Researcher: A methionine amid small alanines and serines marks the helical side of this site on dihydroorotate dehydrogenase from Geodermatophilaceae.

The target sequence is MSAPGEYEYAPLRIPAGTSRSAAAQLMSMQSDTGGWELARLQLHADGTRKVIMRRRMRLSYLPRPMV

The starting 94-residue minibinder is SKNEAAGDLAEALMFFALLMRYLMSKEARVKLLEYVFDMLDALAKGRLVEEPARKAVEIVQRAMREFPNMSEEARRTGEEAIRLYREYIRLARQ

The two are predicted to dock like this:
Amino acid sequence: MSAPGEYEYAPLRIPAGTSRSAAAQLMSMQSDTGGWELARLQLHADGTRKVIMRRRMRLSYLPRPMV
Amino acid sequence: SKNEAAGDLAEALMFFALLMRYLMSKEARVKLLEYVFDMLDALAKGRLVEEPARKAVEIVQRAMREFPNMSEEARRTGEEAIRLYREYIRLARQ
Repeated sequence: MSAPGEYEYAPLRIPAGTSRSAAAQLMSMQSDTGGWELARLQLHADGTRKVIMRRRMRLSYLPRPMV
Repeated sequence: SKNEAAGDLAEALMFFALLMRYLMSKEARVKLLEYVFDMLDALAKGRLVEEPARKAVEIVQRAMREFPNMSEEARRTGEEAIRLYREYIRLARQ
């Protein structure tokens, strides 16, 4: 449908010790409350998951993910 | 490689779940993401696990049947996840 506008990006770090349920809820919350989509998944050697999220710039009035 | 296959599949599944926020129930999206994190936890231990991947792809396939009017981006991502699943399983069985 509409051409994508400019995107803003934000990292979300999920520490290695985070339960699967907590991680899933956290990601779902970013989409539900901030309109965030996935841009990229990065897997770090220490087990940390860094999720690079993106959304259309015109949604920047909505909450950003916590670090 | 096994790490690339797991990462690619996990990425496609996460992308699909978030693209479907207006069509899939929160419960279904969360369950899909839980299976993705099961896969990533196993990968951290050097393993590719079949059951979480199969369950995640079953959710995608069901969503594609239930919501044929999904966006083209969501459809393409779901089809890609199914394709990546085949490679993931091939590597897991070696």

How do they meet?

Modeller: That methionine, target Met27, touches binder Met14, Leu18 and Phe37. The binder's first helix mainly covers the target's strands, while its second follows the target helix. Every structure and effect on binding here is a computational judgment from a predicted interface, not a measurement.

Researcher: What does L19K+Y35L do? Binder Leu19 only grazes target Glu37, and Tyr35 has no steady contact.

Modeller: It ranks higher and becomes the parent sequence. Lys19 forms a salt bridge with target Glu37, while Leu35 stays off the interface. The charge pair is the likely reason, though neither substitution is isolated.

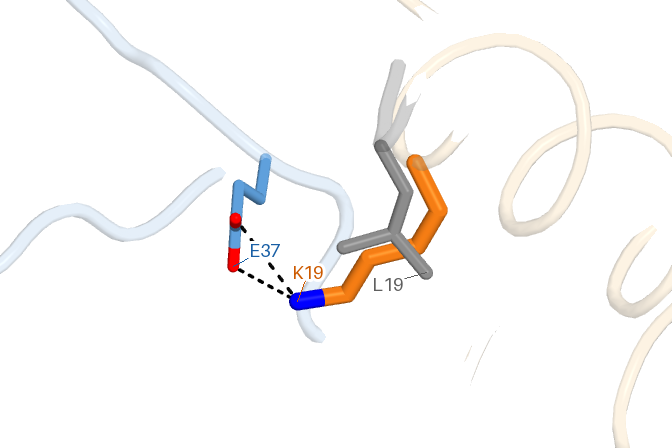
L19K beside target Glu37, with the old side chain gray, the new one orange and target residues blue. Throughout, dashed lines are the polar contacts of just the one model drawn; the text goes by what most predictions agree on, which may be fewer bonds.

Researcher: And R21S+E34Y+D41Q? Binder Arg21 contacts target Ser31 and Asp32, Glu34 meets target Ser21, and Asp41 pairs with target Arg20.

Modeller: Computed binding goes down. Binder Ser21 hydrogen-bonds to target Ser31, and Tyr34 lies against target Arg20 and Ser21. Gln41 cannot keep the salt bridge, which may contribute.

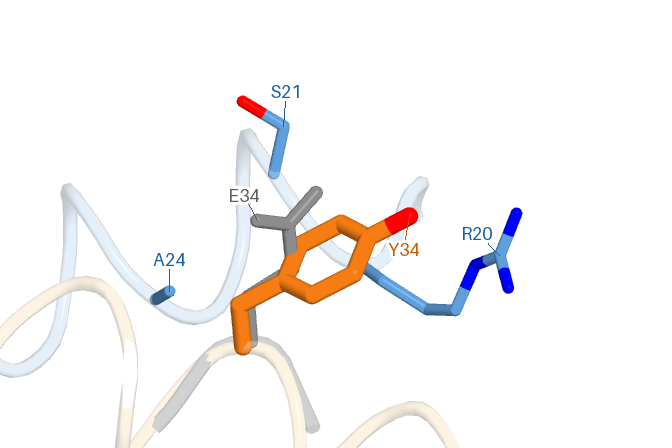
E34Y with target Arg20, Ser21 and Ala24.

Researcher: What about L18M+K19R+K26Q? Leu18 rests on target Met27, Glu37 and Leu38, and the lysines pair with target Glu37 and Asp32.

Modeller: Predicted binding is much weaker. Met18 touches target Met27 and Ser31, but both salt bridges vanish, a plausible cause. Arg19 preserves the charge without preserving the contact.

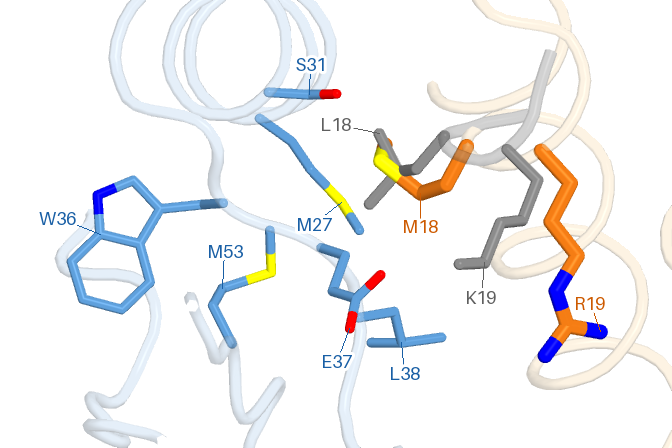
L18M and K19R with target Met27, Ser31, Glu37 and Leu38.

Researcher: K19Q+L40M changes that same partner of target Glu37, plus a leucine touching target Leu41, Leu43 and Arg49.

Modeller: It ranks lower. Met40 keeps those neighbors, whereas neutral Gln19 lets go of target Glu37, again suggesting that the charge pair matters.

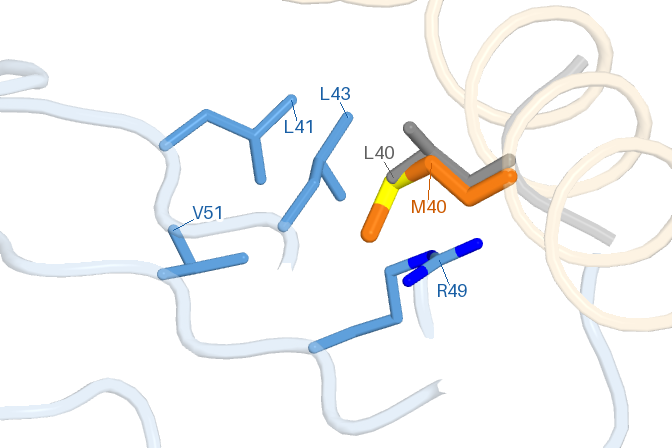
L40M with target Leu41, Leu43 and Arg49.

Researcher: How does G7M+F15K+K26R fare? Gly7 skims target Leu41 and Leu43, Phe15 leans on target Leu38, and Lys26 pairs with target Asp32.

Modeller: It is computed to be favorable and becomes the parent sequence. Met7 covers target Leu41, Gln42 and Leu43, and Lys15 still meets Leu38. Arg26 keeps the salt bridge and adds a hydrogen bond to target Gln25. Both the extra packing and that bond could contribute.

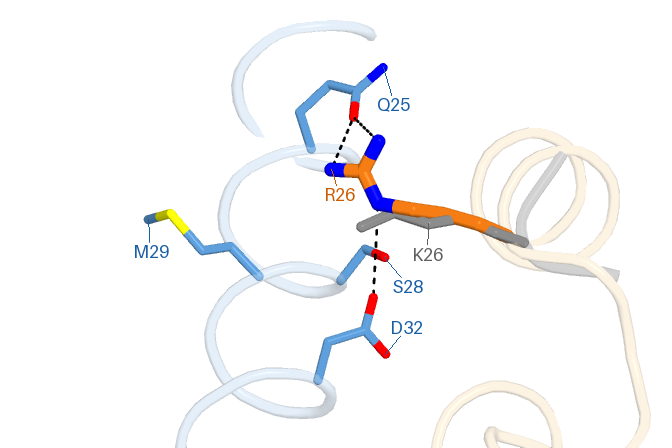
K26R with target Gln25 and Asp32.

Researcher: And E11L+L33Q+D38W? Glu11 hydrogen-bonds to the backbone of target Leu41, Leu33 sits on target Ala24 and Ser28, and Asp38 pairs with target Arg20.

Modeller: This is expected to hurt badly. Leu11 touches target Leu38 and Arg40, Gln33 bonds to target Ser28, and Trp38 rests on Arg20. These contacts apparently cannot replace the backbone bond and salt bridge.

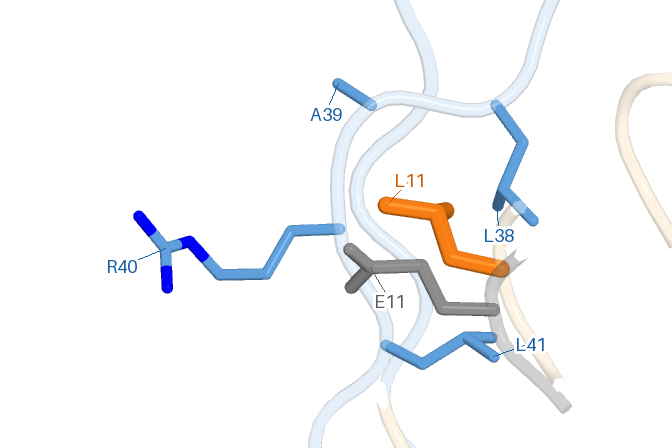
E11L with target Leu38, Arg40 and Leu41.

Researcher: What of E34L+F37M? Glu34 now pairs with target Arg20, and Phe37 nestles among target Ile14, Arg20, Ala23, Ala24, Met27 and Arg49.

Modeller: Computed binding drops sharply. Leu34 touches Arg20 without a countercharge, and Met37 reaches only Arg20, Ala23 and Met27. A flexible chain probably fills this space less well than a ring.

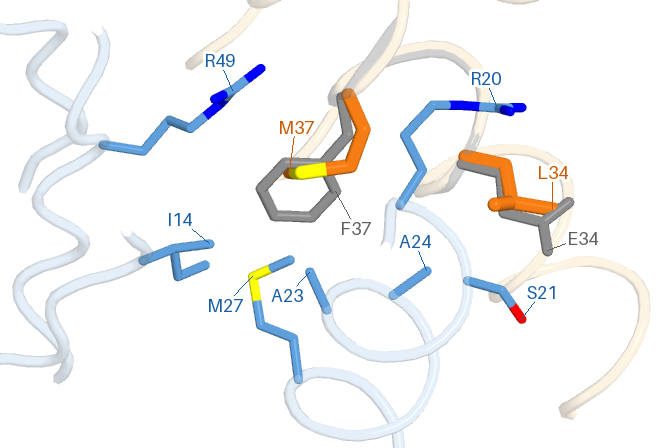
E34L and F37M with target Ile14, Arg20, Met27 and Arg49.

Researcher: R26K+F37L+D38E alters that ring too, along with Arg26, bonded to target Gln25 and Asp32, and Asp38, paired with target Arg20.

Modeller: The variant is computed to be unfavorable. Leu37 misses target Ile14 and Arg49, Lys26 makes only glancing contact, and Glu38 touches Arg20 without a salt bridge. Shape and reach seem to matter even when charge is conserved.

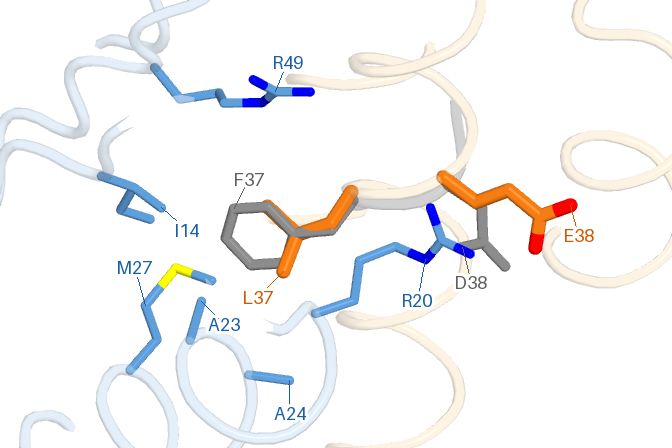
F37L and D38E with target Ile14, Arg20 and Arg49.

Researcher: And R21L+K31D? Binder Arg21 lies against target Ser31 and Gly35, while binder Lys31 sits near the similarly charged target Arg20.

Modeller: It ranks far lower. Leu21 meets target Asp32, and Asp31 finds no steady partner. Placing a hydrophobic group beside an acid may outweigh any relief from repulsion.

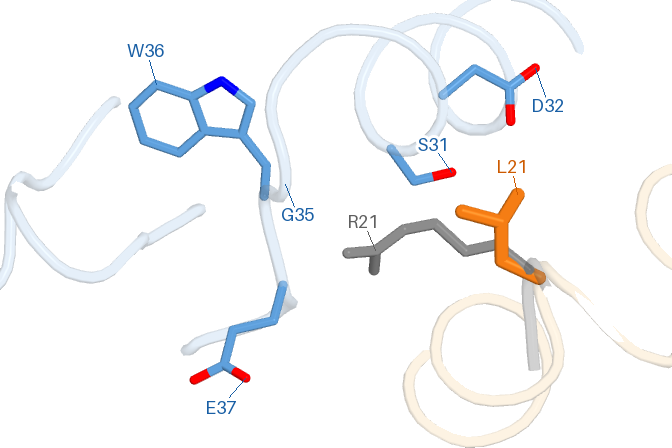
R21L with target Ser31, Asp32 and Gly35.

Researcher: What happens with M7F+M14H? Met7 spans target Leu41 through Leu43, and Met14 touches target Leu38 and Leu41.

Modeller: Predicted binding is far weaker, with no reliable placement of the binder. A rigid ring or polar histidine might suit these leucines poorly, but there are no contacts to confirm it.

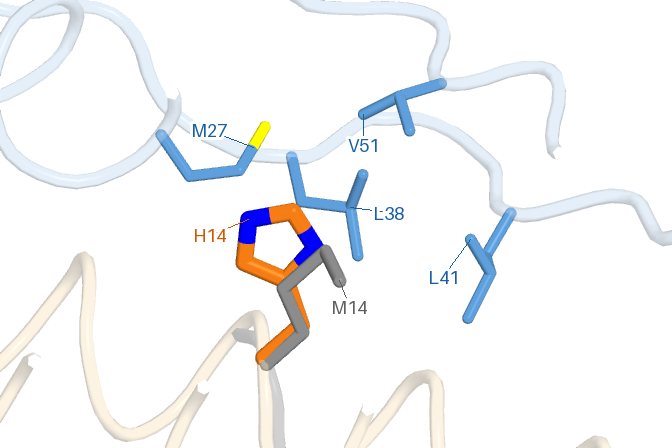
M14H overlaid on the parent pose, with target Met27, Leu38 and Leu41.

Researcher: Consider R21E+L40R. Arg21 contacts target Ser31 and Gly35, and Leu40 contacts target Leu41 and Arg49.

Modeller: It is computed to be strongly unfavorable, and the pose is uncertain. Repulsion is possible, since Glu21 could approach target Asp32 and binder Arg40 could approach target Arg49.

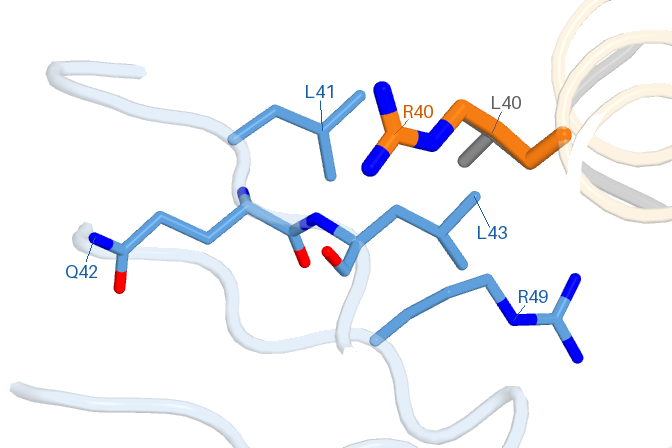
L40R with target Leu41, Leu43 and Arg49.

Researcher: M7I+R21H replaces the methionine along the target strand and the arginine beside target Ser31.

Modeller: Computed binding falls steeply. Ile7 retains only target Leu43, His21 makes little contact, and binder Glu11 loses its backbone bond. Branched isoleucine may lack methionine's reach.

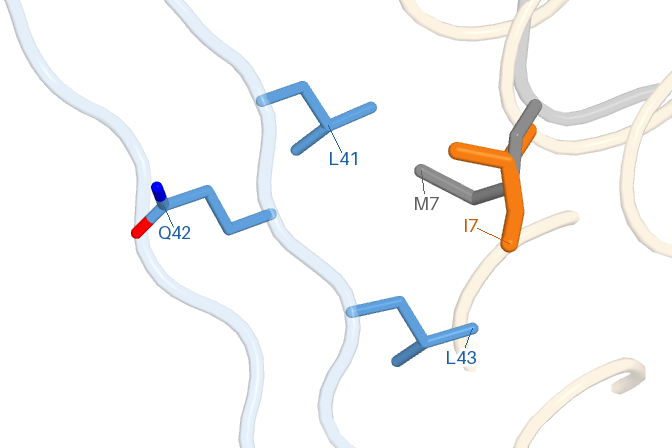
M7I with target Leu41, Gln42 and Leu43.

Researcher: And M7E+V30I+A42L? Besides that strand-covering methionine, it changes Val30, against target Gln25, and Ala42, which lacks a steady contact.

Modeller: This ranks much lower. Ile30 adds target Ser28 and Leu42 stays unengaged, but Glu7 touches only target Leu43. Reduced strand coverage may be responsible, along with binder Glu34 losing its salt bridge.

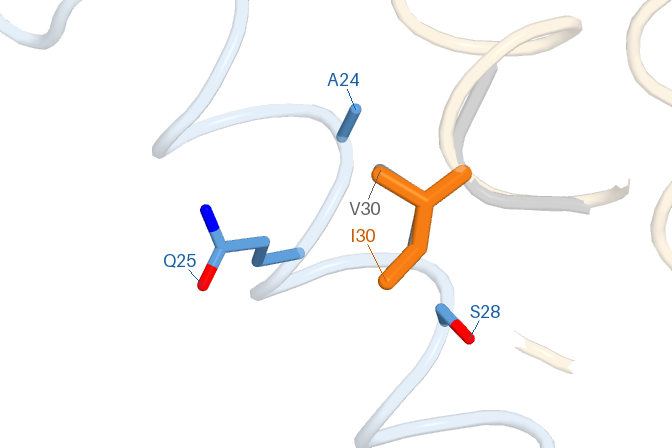
V30I with target Ala24, Gln25 and Ser28.

Researcher: What about R21Q+K31A+F37G? The old residues sit by target Ser31, near target Arg20, and between target Ile14 and Met27, respectively.

Modeller: It is expected to hurt greatly, and no dependable pose emerges. Removing the widely contacting ring is the likeliest cause, especially as glycine also tends to destabilize helices, but the substitutions are not separated.

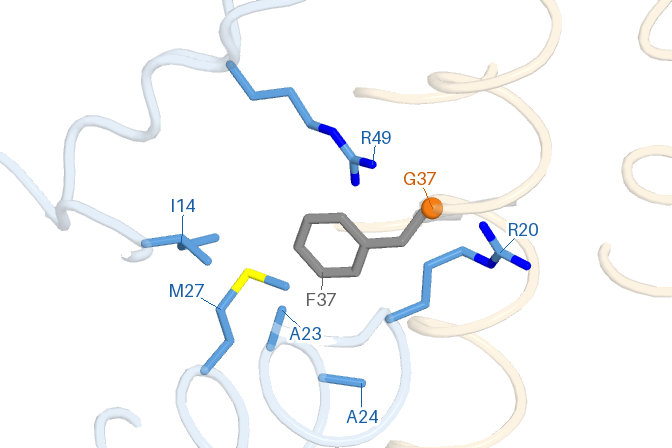
F37G with target Ile14, Ala23, Ala24 and Met27.

Researcher: How about A10G+E11G+E34S? Ala10 brushes target Leu41, Glu11 bonds to its backbone, and Glu34 pairs with target Arg20.

Modeller: Predicted binding is much weaker. All three smaller residues scarcely reach the target. The lost polar bonds probably matter, and adjacent glycines may loosen the first helix.

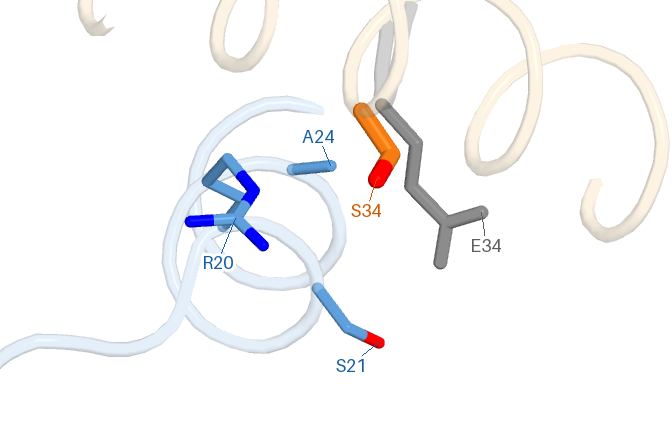
E34S with target Arg20, Ser21 and Ala24.

Researcher: And K15L+L40W? Lys15 rests on target Leu38, and Leu40 on target Leu41 and Arg49.

Modeller: It ranks far below the parent sequence. Without a trustworthy pose, contacts cannot explain why, though tryptophan may be too bulky here.

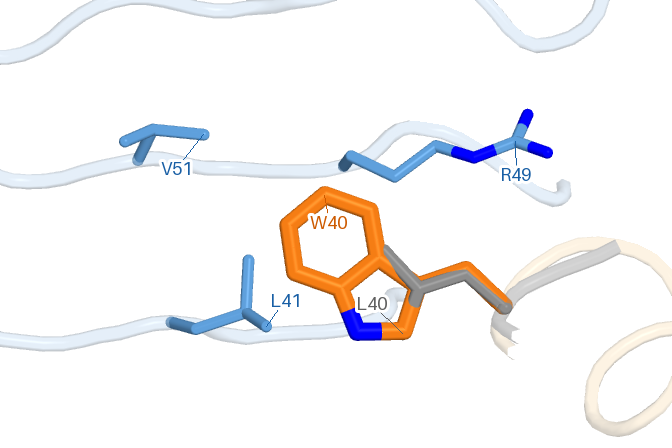
L40W overlaid on the parent pose, with target Leu41, Arg49 and Val51.

Researcher: What does L33R+E34Q+L35I do? Leu33 covers target Ala24 and Ser28, while Glu34 pairs with target Arg20, which Leu35 grazes.

Modeller: Computed binding goes down markedly. Arg33 gains bonds to target Ser28, Ser31 and Asp32, but Gln34 keeps only target Ala24, and Ile35 has no steady contact. Binder Glu11 also loses its backbone bond, so the losses seem to outweigh the gains.

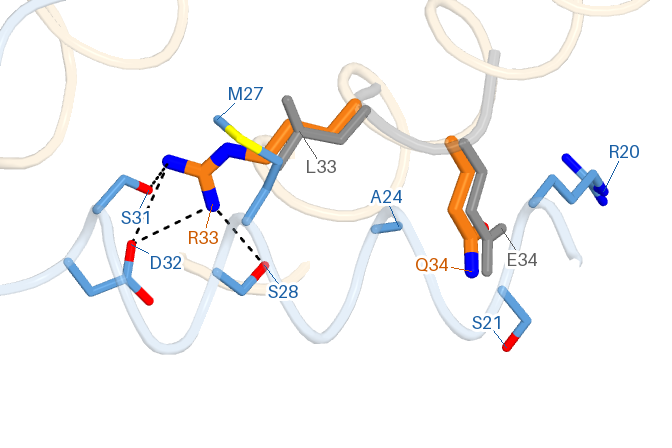
L33R and E34Q with target Arg20, Ala24, Ser28, Ser31 and Asp32.

Researcher: And R21Q+D41N+A44G? Arg21 meets target Ser31 and Gly35, Asp41 pairs with target Arg49, and Ala44 touches target Leu43.

Modeller: Predicted binding is about unchanged, so the parent sequence stays. Gln21 hydrogen-bonds to the side chain and backbone of target Ser31, while Asn41 and Gly44 largely disengage. Either the new bonds compensate or the lost contacts matter little.

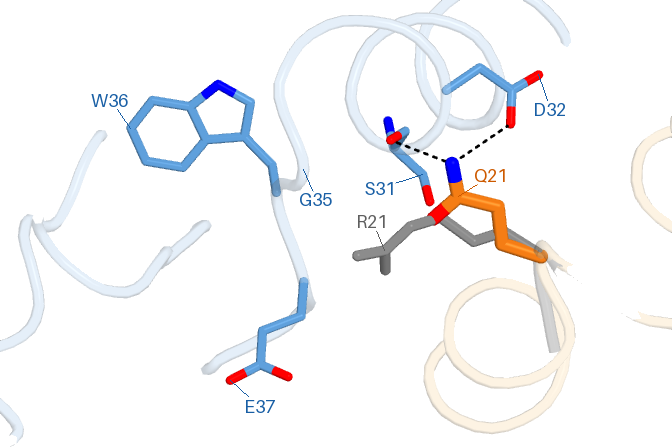
R21Q with target Ser31, Asp32 and Gly35.

Researcher: Which design ranks highest overall?

Modeller: The one carrying G7M+F15K+L19K+K26R+Y35L, which ranks far above the start and has a confidently predicted interface.

Its sequence is SKNEAAMDLAEALMKFALKMRYLMSREARVKLLELVFDMLDALAKGRLVEEPARKAVEIVQRAMREFPNMSEEARRTGEEAIRLYREYIRLARQ

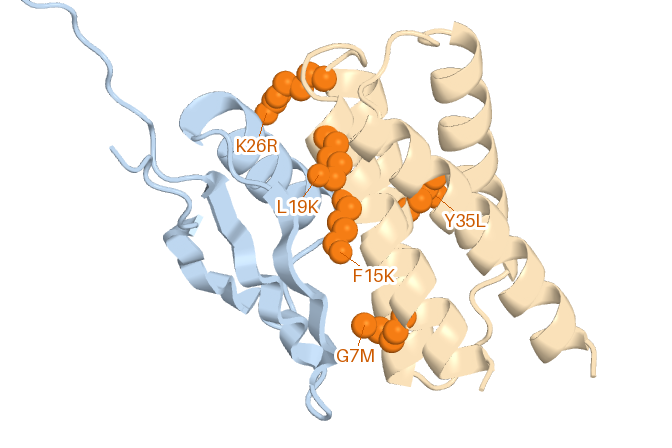
The final complex, with the target pale blue, the binder pale orange and side chains differing from the start as orange spheres.

Researcher: So what does this target want from a binder?

Modeller: The substitutions come in groups, so individual roles are inferred. The predictions favor a hydrophobic center, with aromatic Phe37 against target Ile14, Ala23, Ala24 and Met27, and Leu33 beside it. Flexible Met7 and Met14, with Leu18 and Leu40, cover the leucines of the target's strands.

Around that center, they favor complementary charges: binder Lys19 for target Glu37, binder Arg26 and Arg29 for target Asp32, and binder Glu34 and Asp38 for target Arg20. Binder Glu11 adds a hydrogen bond to the backbone of target Leu41. Binder position 21 appears to accept arginine or glutamine, and positions 41 and 44 seem less demanding.

The predictions argue against shrinking the binder's Phe37, shortening or charging Met7, putting arginine or tryptophan at position 40, or trading the polar bonds at positions 11, 19 and 34 for contacts elsewhere.